A question-and-answer walk through antibody variants against a thermonuclease family protein

The target is a thermonuclease family protein from Georhizobium profundi, and the sequence used here may be only one domain of it. The binder is an antibody Fv, a heavy chain variable domain paired with a light chain variable domain. Everything below about structure or binding is computed; nothing has been measured in a laboratory.

Target sequence: MITMLMTLPDCTGPNRAERGLTCLVDGDTGWESGRNWRYEGIDAPEISRPECEREKVLGHMATDRLRELMAGGYEIEWLDRSGRYGRELATIRLADGRDAGEVLIADGLAQRWPNEGNIWCGR

Starting design, heavy then light chain: VH: QVQLQQPGAELVKPGASVKLSCKASGYTFDNYFMHWVKQRPGHGLEWIGEILAKYGFVNYNEKIQKKATLTADKSSSTAFMQLSSLTSEDSAVYYCARADGALILDVWGAGTTVTVSS VL: DILLTQSPAILSVSPGERVSFSCRASQSAGSPVHWYQQRTNGSPRLLIKYSILLESGIPSRFSGSGSGTDFTLSINSVESEDIANYYCQQSYSLPFTFGSGTKLEIK

The predicted pose of the binder on its target:
């Protein structure tokens, strides 16, 4: 049910499934005990291929905020669907009952999916 | 708890520069955007730009003439805005404001009144 | 730029009346439109975030509504401490922009 209360590291290195990693990739993607999740219904700023430097910075902020939220206790709610690259669609319930994705949206660190453009870069 | 301290007033001559300070306390300074906003009587509030010290990131309002240079000193938790080549149009109150996340200015300083007079 | 037009420039009401402040965007500003109160000689104070969410510590007589291009701040029973200027601000598109403001006066 509840994952051990500790700050999640950034994901590093290959073979994450085999290594059983629990870590964050960015504000909408991570790993839970070797399972690669993609947050359903939200879109966080891109870190790897941002359209501008502001987007990359906001992507790091979104990841840090998600890490902070999850440190208080969380549960991954797995959906019965996978994305194309084998990422499992999921949502994250915080110990206080909030949906982590909704908190990120309210903080301006994610958008609802589908989005209507790149607000991070000011278009 | 969260506070932004700004000096109350600066009197400067036309053509000079001034460096305005904004000292933060009660939170982790490096992790939040700091914004700067200009307020002139009769002209409302104008967004100048933002700085995030953790990543050395600065972004300016590209729709107005550049007058400001934003910097930060992590060790003193202080953001700075230098205004250059001052004219009477630069006489205003200048606020610093912390962003909560990316979009919301939740804590404001008291503002520094800059008066440019010969 | 997204231009925010606030109307009227001045609202003059009696204590206890309901008042509404209008903010109209020149193009869609989505939901990240925020409202600030600024008393004479004071700095802006955040009241409403994301068009509808009341900021912690703000009296419940304040509320917000709207999305897209039309936004409203309301005070359901005006008190004397509410004498101030009120500004909307969008953070949907860069540069961030503020409305021209509406001054609330009490008769």
């Amino acid at each position: 049910m509840i994952t051990m209360l500790m700050t999640l590291p950034d994901c590093t290195g290959p073979n994450r499934a085999e290594r059983g990693l629990t870590c964050l990739v960015d504000g909408d993607t991570g790993w839970e005990s070797g399972r690669n999740w993609r947050y359903e219904g939200i879109d966080a700023p891109e870190i790897s291929r941002p359209e501008c430097e502001r987007e990359k910075v906001l992507g790091h902020m979104a990841t840090d905020r998600l890490r902070e939220l999850m440190a208080g206790g969380y549960e991954i709610e797995w959906l019965d669907r996978s994305g194309r690259y084998g990422r499992e669609l999921a949502t994250i319930r915080l110990a206080d009952g909030r949906d982590a994705g909704e908190v990120l949206i309210a903080d301006g660190l994610a958008q609802r999916w589908p989005n209507e453009g790149n607000i991070w870069c000011g278009r | 708890q969260v506070q932004l301290q700004q000096p109350g007033a600066e009197l400067v001559k036309p053509g000079a520069s001034v460096k305005l300070s904004c000292k933060a306390s009660g939170y982790t300074f490096d992790n939040y955007f700091m914004h700067w906003v200009k307020q002139r009587p009769g002209h409302g509030l104008e967004w100048i730009g933002e700085i995030l010290a953790k990543y050395g990131f600065v972004n300016y309002n590209e729709k107005i003439q550049k007058k400001a240079t934003l910097t930060a000193d992590k060790s003193s938790s202080t953001a700075f805005m230098q205004l250059s080549s001052l004219t009477s149009e630069d006489s205003a109150v200048y606020y610093c404001a912390r962003a909560d996340g990316a979009l919301i200015l939740d804590v404001w300083g008291a503002g520094t009144t800059v008066t440019v007079s010969s | 730029d997204i231009l925010l037009t606030q109307s009227p420039a001045i609202l003059s009401v009696s204590p206890g009346e309901r008042v509404s402040f209008s903010c109209r965007a020149s193009q869609s500003a989505g939901s990240p439109v925020h409202w600030y109160q600024q008393r004479t000689n004071g700095s802006p104070r955040l009241l409403i975030k994301y068009s509808i969410l009341l900021e912690s510590g703000i009296p419940s007589r304040f509320s917000g509504s709207g999305s897209g291009t039309d936004f409203t701040l309301s005070i359901n029973s005006v008190e004397s401490e509410d004498i101030a200027n009120y500004y909307c601000q969008q953070s949907y598109s860069l540069p961030f922009t503020f409305g021209s403001g509406t001054k609330l006066e009490i008769k």

Binder residues carry the prefix H: or L:, and residues without a prefix belong to the target. Numbering simply counts along each chain.

In the starting model, the heavy chain covers a helical patch. H:Phe33 and H:Leu52 rest on Met61, H:Phe57 lies over Glu53, Arg54 and Val57, and two charge pairs join H:Glu50 to Arg54 and H:Lys54 to Asp64. The third heavy loop reaches Leu58, Asp107 and Gly108. The light chain touches Ala106 and Gly108 through L:Tyr50, Ile119 through L:Tyr92, and Arg54 and Gly122 through L:Leu94. Each variant below is built on the parent sequence, meaning the best design so far.

1. Q: Is the variant with H:Lys54 to Gly and H:Gly101 to Ala expected to keep, gain or lose binding to the target?

A: It is likely to lose binding, so the starting design remains the parent sequence. In CDR-H2, H:Lys54 pairs its positive charge with Asp64, and Gly has no side chain to do so. In CDR-H3, H:Ala101 gains a contact with Leu109, while its neighbor H:Ala102 lets go of Leu58. The missing charge pair is a plausible cause, though the two changes are not separated.

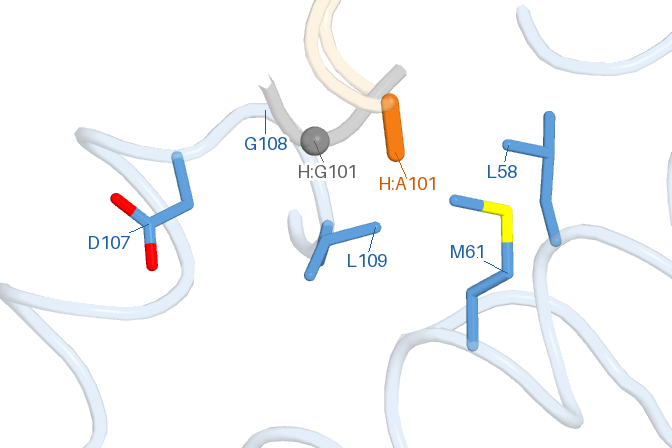
Close-up of H:Gly101 to Ala near Leu58, Met61, Asp107, Gly108 and Leu109, with the old side chain in gray, the new one in orange and the target's residues in blue. In every panel, a dashed line is a polar contact in that particular model; the description keeps to bonds found in a majority of the models.

2. Q: Would the variant with H:Phe33 to Leu and H:Phe57 to Tyr hurt the binder's grip on the target?

A: No, it is predicted to improve it, and this variant becomes the parent sequence. In CDR-H1, H:Leu33 still covers Met61 but gives up Leu58. In CDR-H2, H:Tyr57 keeps all three of the old partners, Glu53, Arg54 and Val57. Tyr adds a polar hydroxyl to the same aromatic ring, which may suit this partly charged patch, but the pair of changes shares the credit.

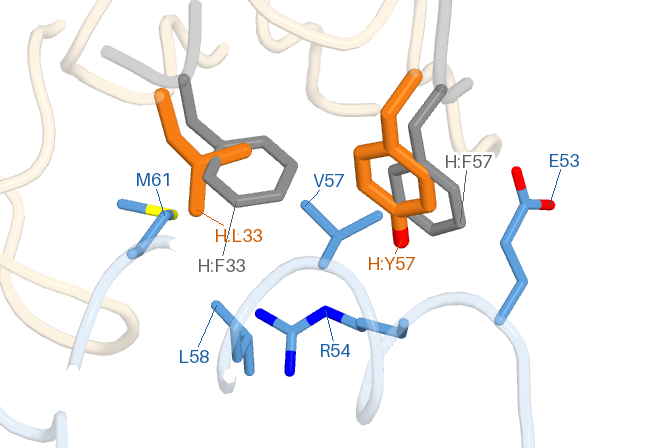
Close-up of H:Phe57 to Tyr and H:Phe33 to Leu, with Glu53, Arg54, Val57, Leu58 and Met61 drawn.

3. Q: Should the variant with H:Asn31 to Ser and L:Ser31 to Ile be considered a downgrade from the parent sequence?

A: No, it is predicted to be essentially a lateral move, and the parent sequence stays. H:Ser31, in CDR-H1, grazes Met61 just as Asn does. In CDR-L1, L:Ser31 hydrogen-bonds to Glu116 through both backbone and side chain, and L:Ile31 makes no steady contact. Ile has no polar group in its side chain to replace that bond, yet the prediction hardly moves, so the Glu116 contact seems to matter little.

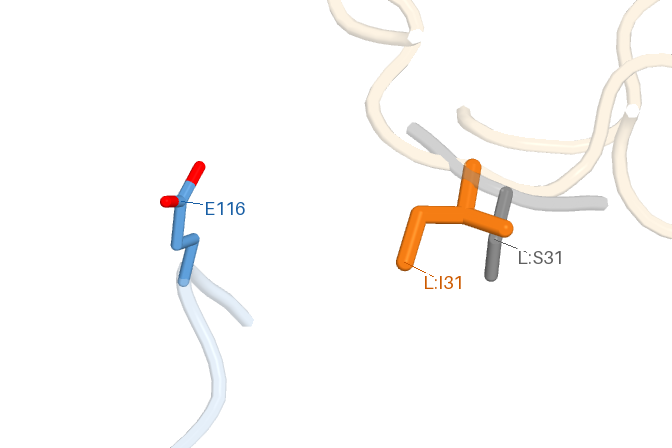
Close-up of L:Ser31 to Ile, with Glu116 drawn.

4. Q: Is the variant with H:Asn59 to Asp and L:Leu94 to Thr likely to keep, gain or lose binding?

A: It is likely to lose binding, and the parent sequence is unchanged. H:Asn59, in CDR-H2, only brushes Arg54, and H:Asp59 loses even that. In CDR-L3, L:Leu94 covers Gly122 and shares a backbone hydrogen bond with it; L:Thr94 leans on Arg54 instead. Thr offers less greasy surface than Leu, which may contribute, but the contacts do not show which change is responsible.

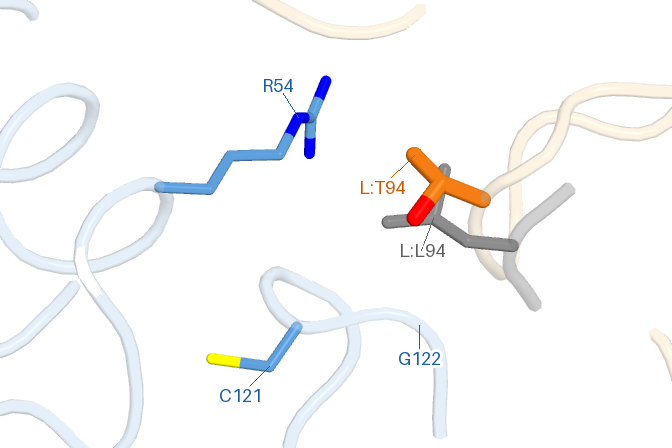
Close-up of L:Leu94 to Thr, with Arg54, Cys121 and Gly122 drawn.

5. Q: Would the H:Met34 to Ile variant hurt the binder's grip on the target?

A: No, predicted binding holds steady, and the parent sequence stays. H:Met34 belongs to CDR-H1 but has no steady target contact, and neither does H:Ile34. Swapping one greasy side chain for another away from the target should matter little. The model does lose the backbone hydrogen bond between L:Leu94 and Gly122, with no clear penalty.

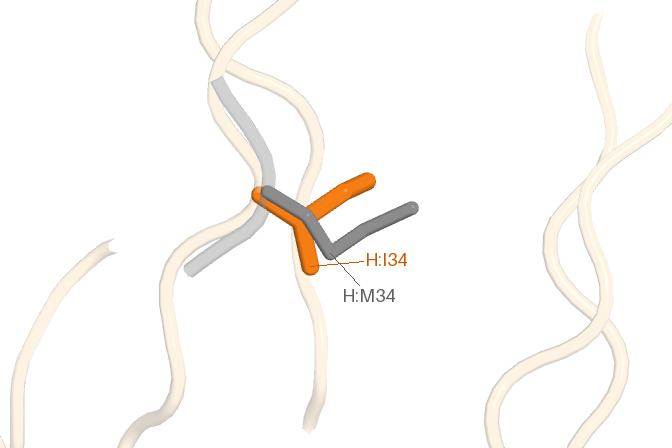
Close-up of H:Met34 to Ile, with no target residue close enough to be drawn.

6. Q: Should the L:Ser31 to Thr variant be considered a downgrade from the parent sequence?

A: No, it is expected to be about level, so the parent sequence carries on. L:Ser31 hydrogen-bonds to Glu116, while L:Thr31 has no steady contact, even though it too carries a hydroxyl. L:Tyr92 also loses its hold on Ile119. The contacts alone would suggest a loss; that none is predicted implies that this edge of the interface contributes little.

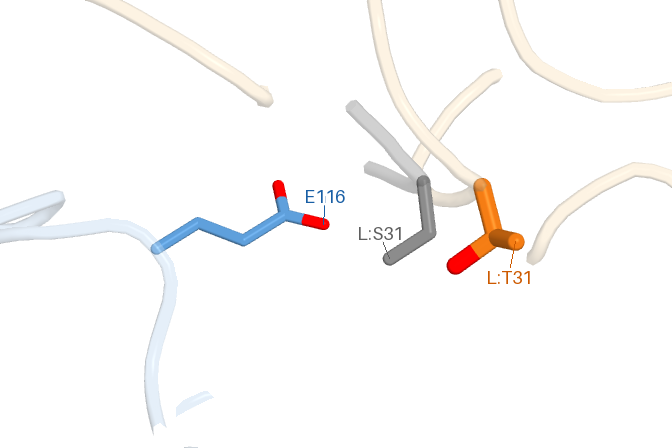
Close-up of L:Ser31 to Thr, with Glu116 drawn.

7. Q: Is the variant with L:Leu94 to Lys and L:Phe96 to Val expected to keep, gain or lose binding?

A: It is likely to lose a great deal of binding, and the parent sequence stays. Both positions are in CDR-L3: L:Leu94 covers Gly122, and L:Phe96 sits at the fringe of Arg54. The model no longer places this variant reliably, so its new contacts cannot be read. Lys brings a positive charge into the neighborhood of Arg54, a likely source of repulsion, but the loss of the Phe ring cannot be ruled out as a cause.

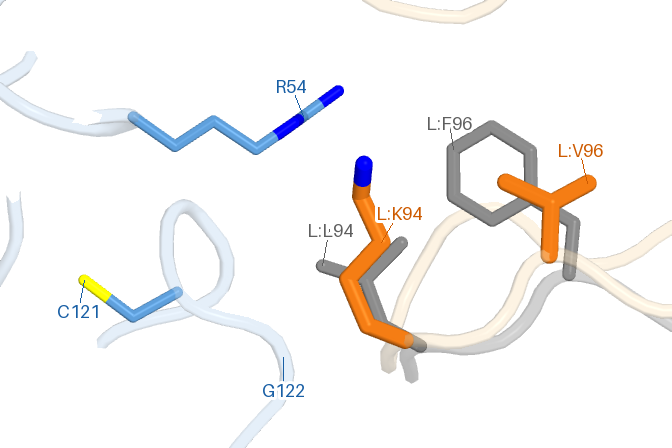
Close-up of L:Leu94 to Lys and L:Phe96 to Val, with Arg54, Cys121 and Gly122 drawn.

8. Q: Would the H:Tyr57 to Thr variant hurt the binder's grip on the target?

A: Yes, it is predicted to weaken binding severely, and the parent sequence is kept. H:Tyr57 spans Glu53, Arg54 and Val57 from CDR-H2; H:Thr57 reaches only Val57. H:Leu52, H:Asn59 and L:Leu94 pick up some packing nearby, but H:Tyr55 loses its hydrogen bond to Asp64. With a single change made, the small side chain, lacking an aromatic ring, is the likely culprit.

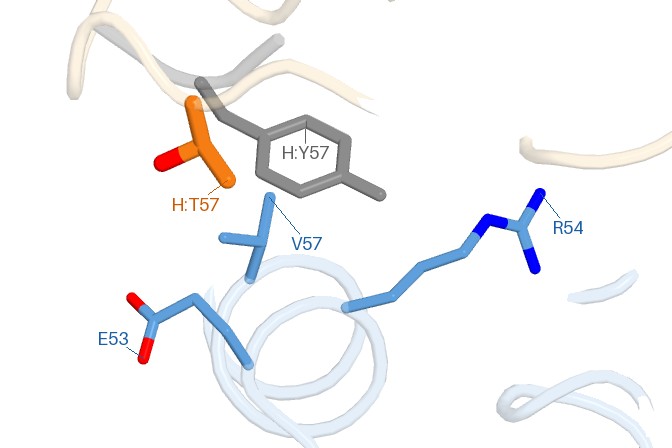
Close-up of H:Tyr57 to Thr, with Glu53, Arg54 and Val57 drawn.

9. Q: Should the variant with H:Tyr57 to Arg and L:Ser31 to Pro be considered a downgrade from the parent sequence?

A: Yes, a steep one by prediction, so the parent sequence stays. The aromatic cover over Glu53, Arg54 and Val57 is replaced by a charged chain, and L:Pro31 takes the place of the Ser that bonds to Glu116. No dependable placement emerges. Arg57 would bring positive charge toward Arg54, which may explain much of the loss, though L:Pro31 is not tested alone.

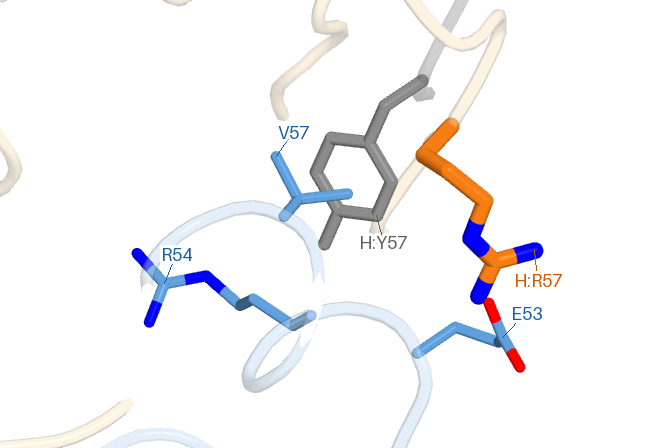
Close-up of H:Tyr57 to Arg, with Glu53, Arg54 and Val57 drawn.

10. Q: Is the variant with H:Glu50 to Lys and H:Tyr57 to His likely to keep, gain or lose binding?

A: It is likely to lose binding by a wide margin, and the parent sequence remains. Both changes fall in CDR-H2. H:Glu50 forms a salt bridge with Arg54, and Lys reverses that charge, turning attraction into probable repulsion. H:His57 is still aromatic, but smaller and more polar than Tyr. The model finds no trustworthy pose, and the two effects cannot be told apart.

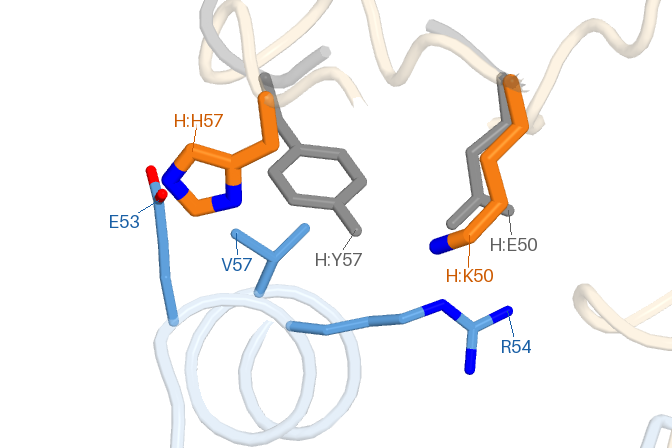
Close-up of H:Tyr57 to His and H:Glu50 to Lys, laid onto the earlier design's pose, with Glu53, Arg54 and Val57 drawn.

11. Q: Would the variant with H:Tyr57 to Arg and L:Ser31 to Thr hurt the binder's grip on the target?

A: Yes, a large weakening is predicted, and the parent sequence holds its place. Once more the model cannot settle on a pose. L:Ser31 to Thr is about neutral by itself in variant 6, so H:Arg57 is the likelier problem: it gives up the aromatic ring and places positive charge near Arg54.

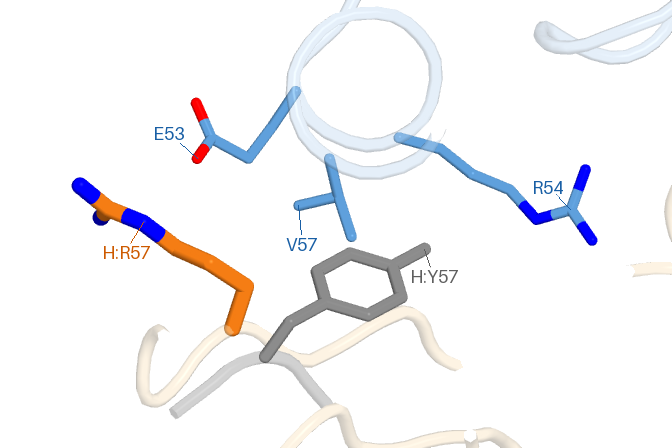
Close-up of H:Tyr57 to Arg, with Glu53, Arg54 and Val57 drawn.

12. Q: Should the variant with L:Pro32 to Ile and L:Phe96 to Trp be considered a downgrade from the parent sequence?

A: No, it is predicted to be an upgrade, and it becomes the new parent sequence. In CDR-L1, L:Pro32 merely grazes Glu116, whereas L:Ile32 packs against Ile119, greasy against greasy. In CDR-L3, L:Trp96 stays at the fringe of Arg54, as Phe does. The new Ile contact is the more visible gain, but the changes arrive together.

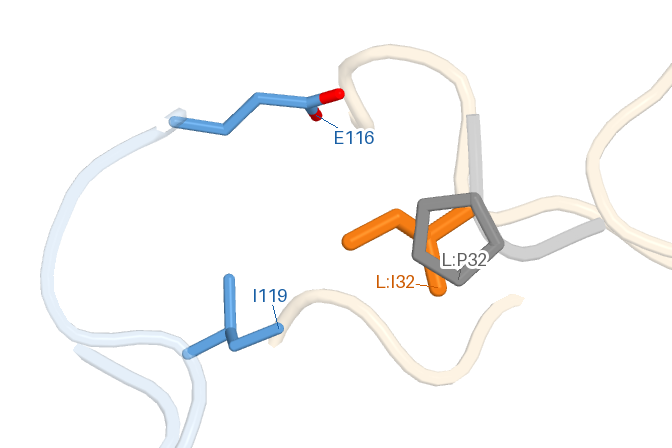
Close-up of L:Pro32 to Ile, with Glu116 and Ile119 drawn.

13. Q: Is the variant with H:Met34 to Ile and L:Ile52 to Thr expected to keep, gain or lose binding?

A: It is likely to keep it, and the parent sequence is unchanged. H:Met34, in CDR-H1, and L:Ile52, in CDR-L2, have no steady target contact before or after the change. With neither side chain at the interface, a flat result is unsurprising.

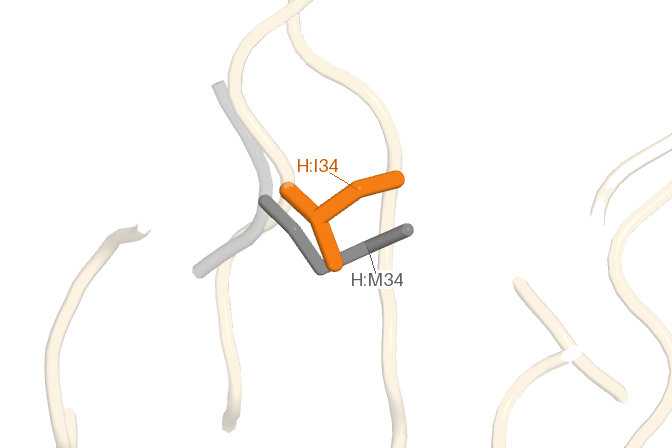
Close-up of H:Met34 to Ile, with no target residue close enough to be drawn.

14. Q: Would the H:Gly101 to Trp variant hurt the binder's grip on the target?

A: No, it is predicted to improve it, and this variant becomes the parent sequence. H:Gly101, in CDR-H3, barely meets the target, while H:Trp101 packs against Met61, Arg65, Asp107 and Leu109. H:Ala102 trades Leu58 for Gly108. This is a single change, so the large aromatic surface is the likely reason.

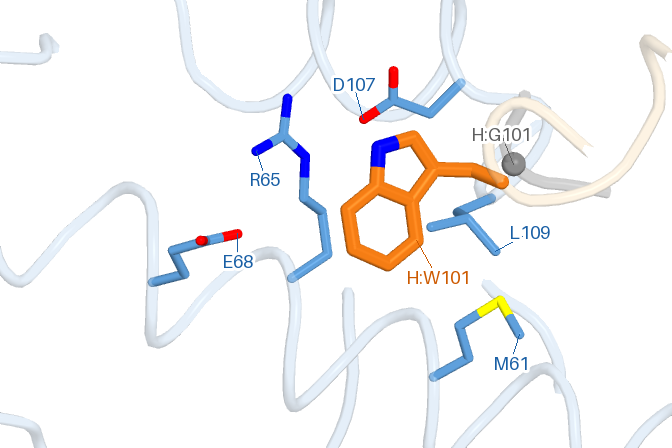
Close-up of H:Gly101 to Trp, with Met61, Arg65, Glu68, Asp107 and Leu109 drawn.

15. Q: Should the variant with H:Tyr55 to Trp and L:Tyr50 to Pro be considered a downgrade from the parent sequence?

A: Yes, a downgrade is predicted, and the parent sequence stays. In CDR-H2, H:Trp55 keeps His60 and adds Val57 but loses the hydrogen bond to Asp64. In CDR-L2, L:Tyr50 packs on Ala106 and its side chain hydrogen-bonds to the backbone of Ala106 and Gly108; L:Pro50 keeps none of this. Pro has no hydroxyl or ring of that kind, so it may cost more, but the changes are not separated.

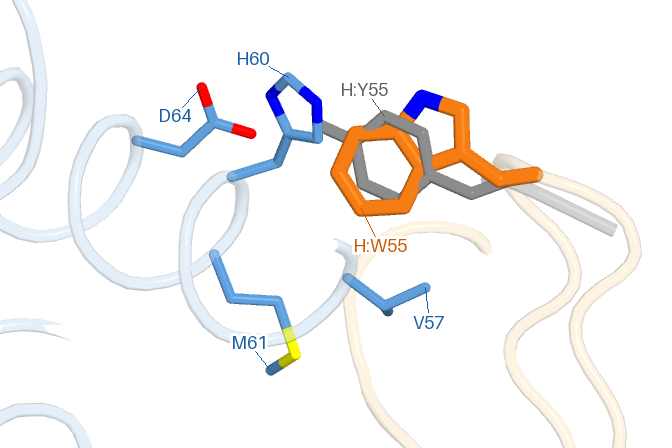
Close-up of H:Tyr55 to Trp, with Val57, His60, Met61 and Asp64 drawn.

16. Q: Is the variant with H:Gly56 to Asp and H:Tyr57 to Phe likely to keep, gain or lose binding?

A: It is likely to keep it, and the parent sequence stands. Both changes lie in CDR-H2. H:Asp56, like Gly, has no steady contact, and H:Phe57 covers the same Glu53, Arg54 and Val57 as Tyr. The shared aromatic ring probably matters more than the hydroxyl.

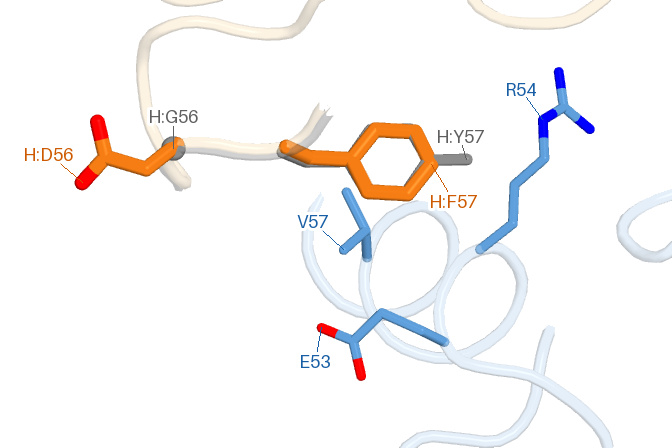
Close-up of H:Tyr57 to Phe and H:Gly56 to Asp, with Glu53, Arg54 and Val57 drawn.

The overall best is therefore variant 14, which carries H:Phe33 to Leu, H:Phe57 to Tyr, H:Gly101 to Trp, L:Pro32 to Ile and L:Phe96 to Trp. It is predicted to bind far better than the starting design, with a confidently modelled interface.

Final design, heavy then light chain: VH: QVQLQQPGAELVKPGASVKLSCKASGYTFDNYLMHWVKQRPGHGLEWIGEILAKYGYVNYNEKIQKKATLTADKSSSTAFMQLSSLTSEDSAVYYCARADWALILDVWGAGTTVTVSS VL: DILLTQSPAILSVSPGERVSFSCRASQSAGSIVHWYQQRTNGSPRLLIKYSILLESGIPSRFSGSGSGTDFTLSINSVESEDIANYYCQQSYSLPWTFGSGTKLEIK

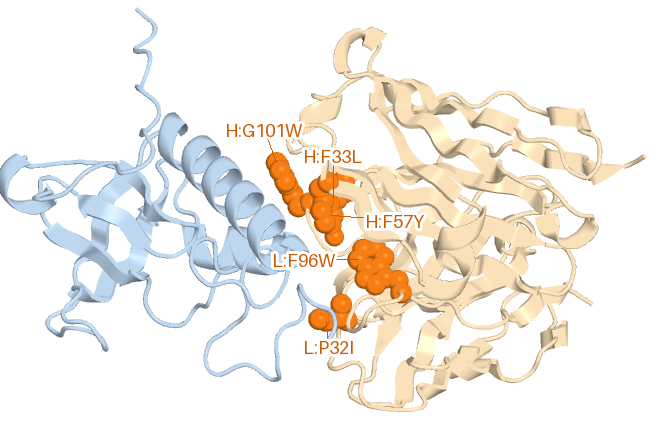
The whole final complex, with the target in pale blue, the binder in pale orange, and the side chains that differ from the start as orange spheres.

What does this target want from a binder? The predictions favor a large aromatic at H:57, Tyr or Phe, over Glu53, Arg54 and Val57; Thr and Arg fare badly there, and so does His, though only alongside a charge reversal at H:50. They favor Trp at H:101, where a broad side chain can reach Met61, Arg65, Asp107 and Leu109. Near Arg54, it looks wise to keep the negative H:Glu50 and avoid adding positive charge. H:Lys54, facing Asp64, and L:Tyr50, facing Ala106 and Gly108, look worth keeping, though each is tested only with a partner change. The same doubt covers greasy L:Leu94 beside Gly122 and greasy L:Ile32 against Ile119. L:Ser31 and H:Met34 appear tolerant, so effort is better spent elsewhere.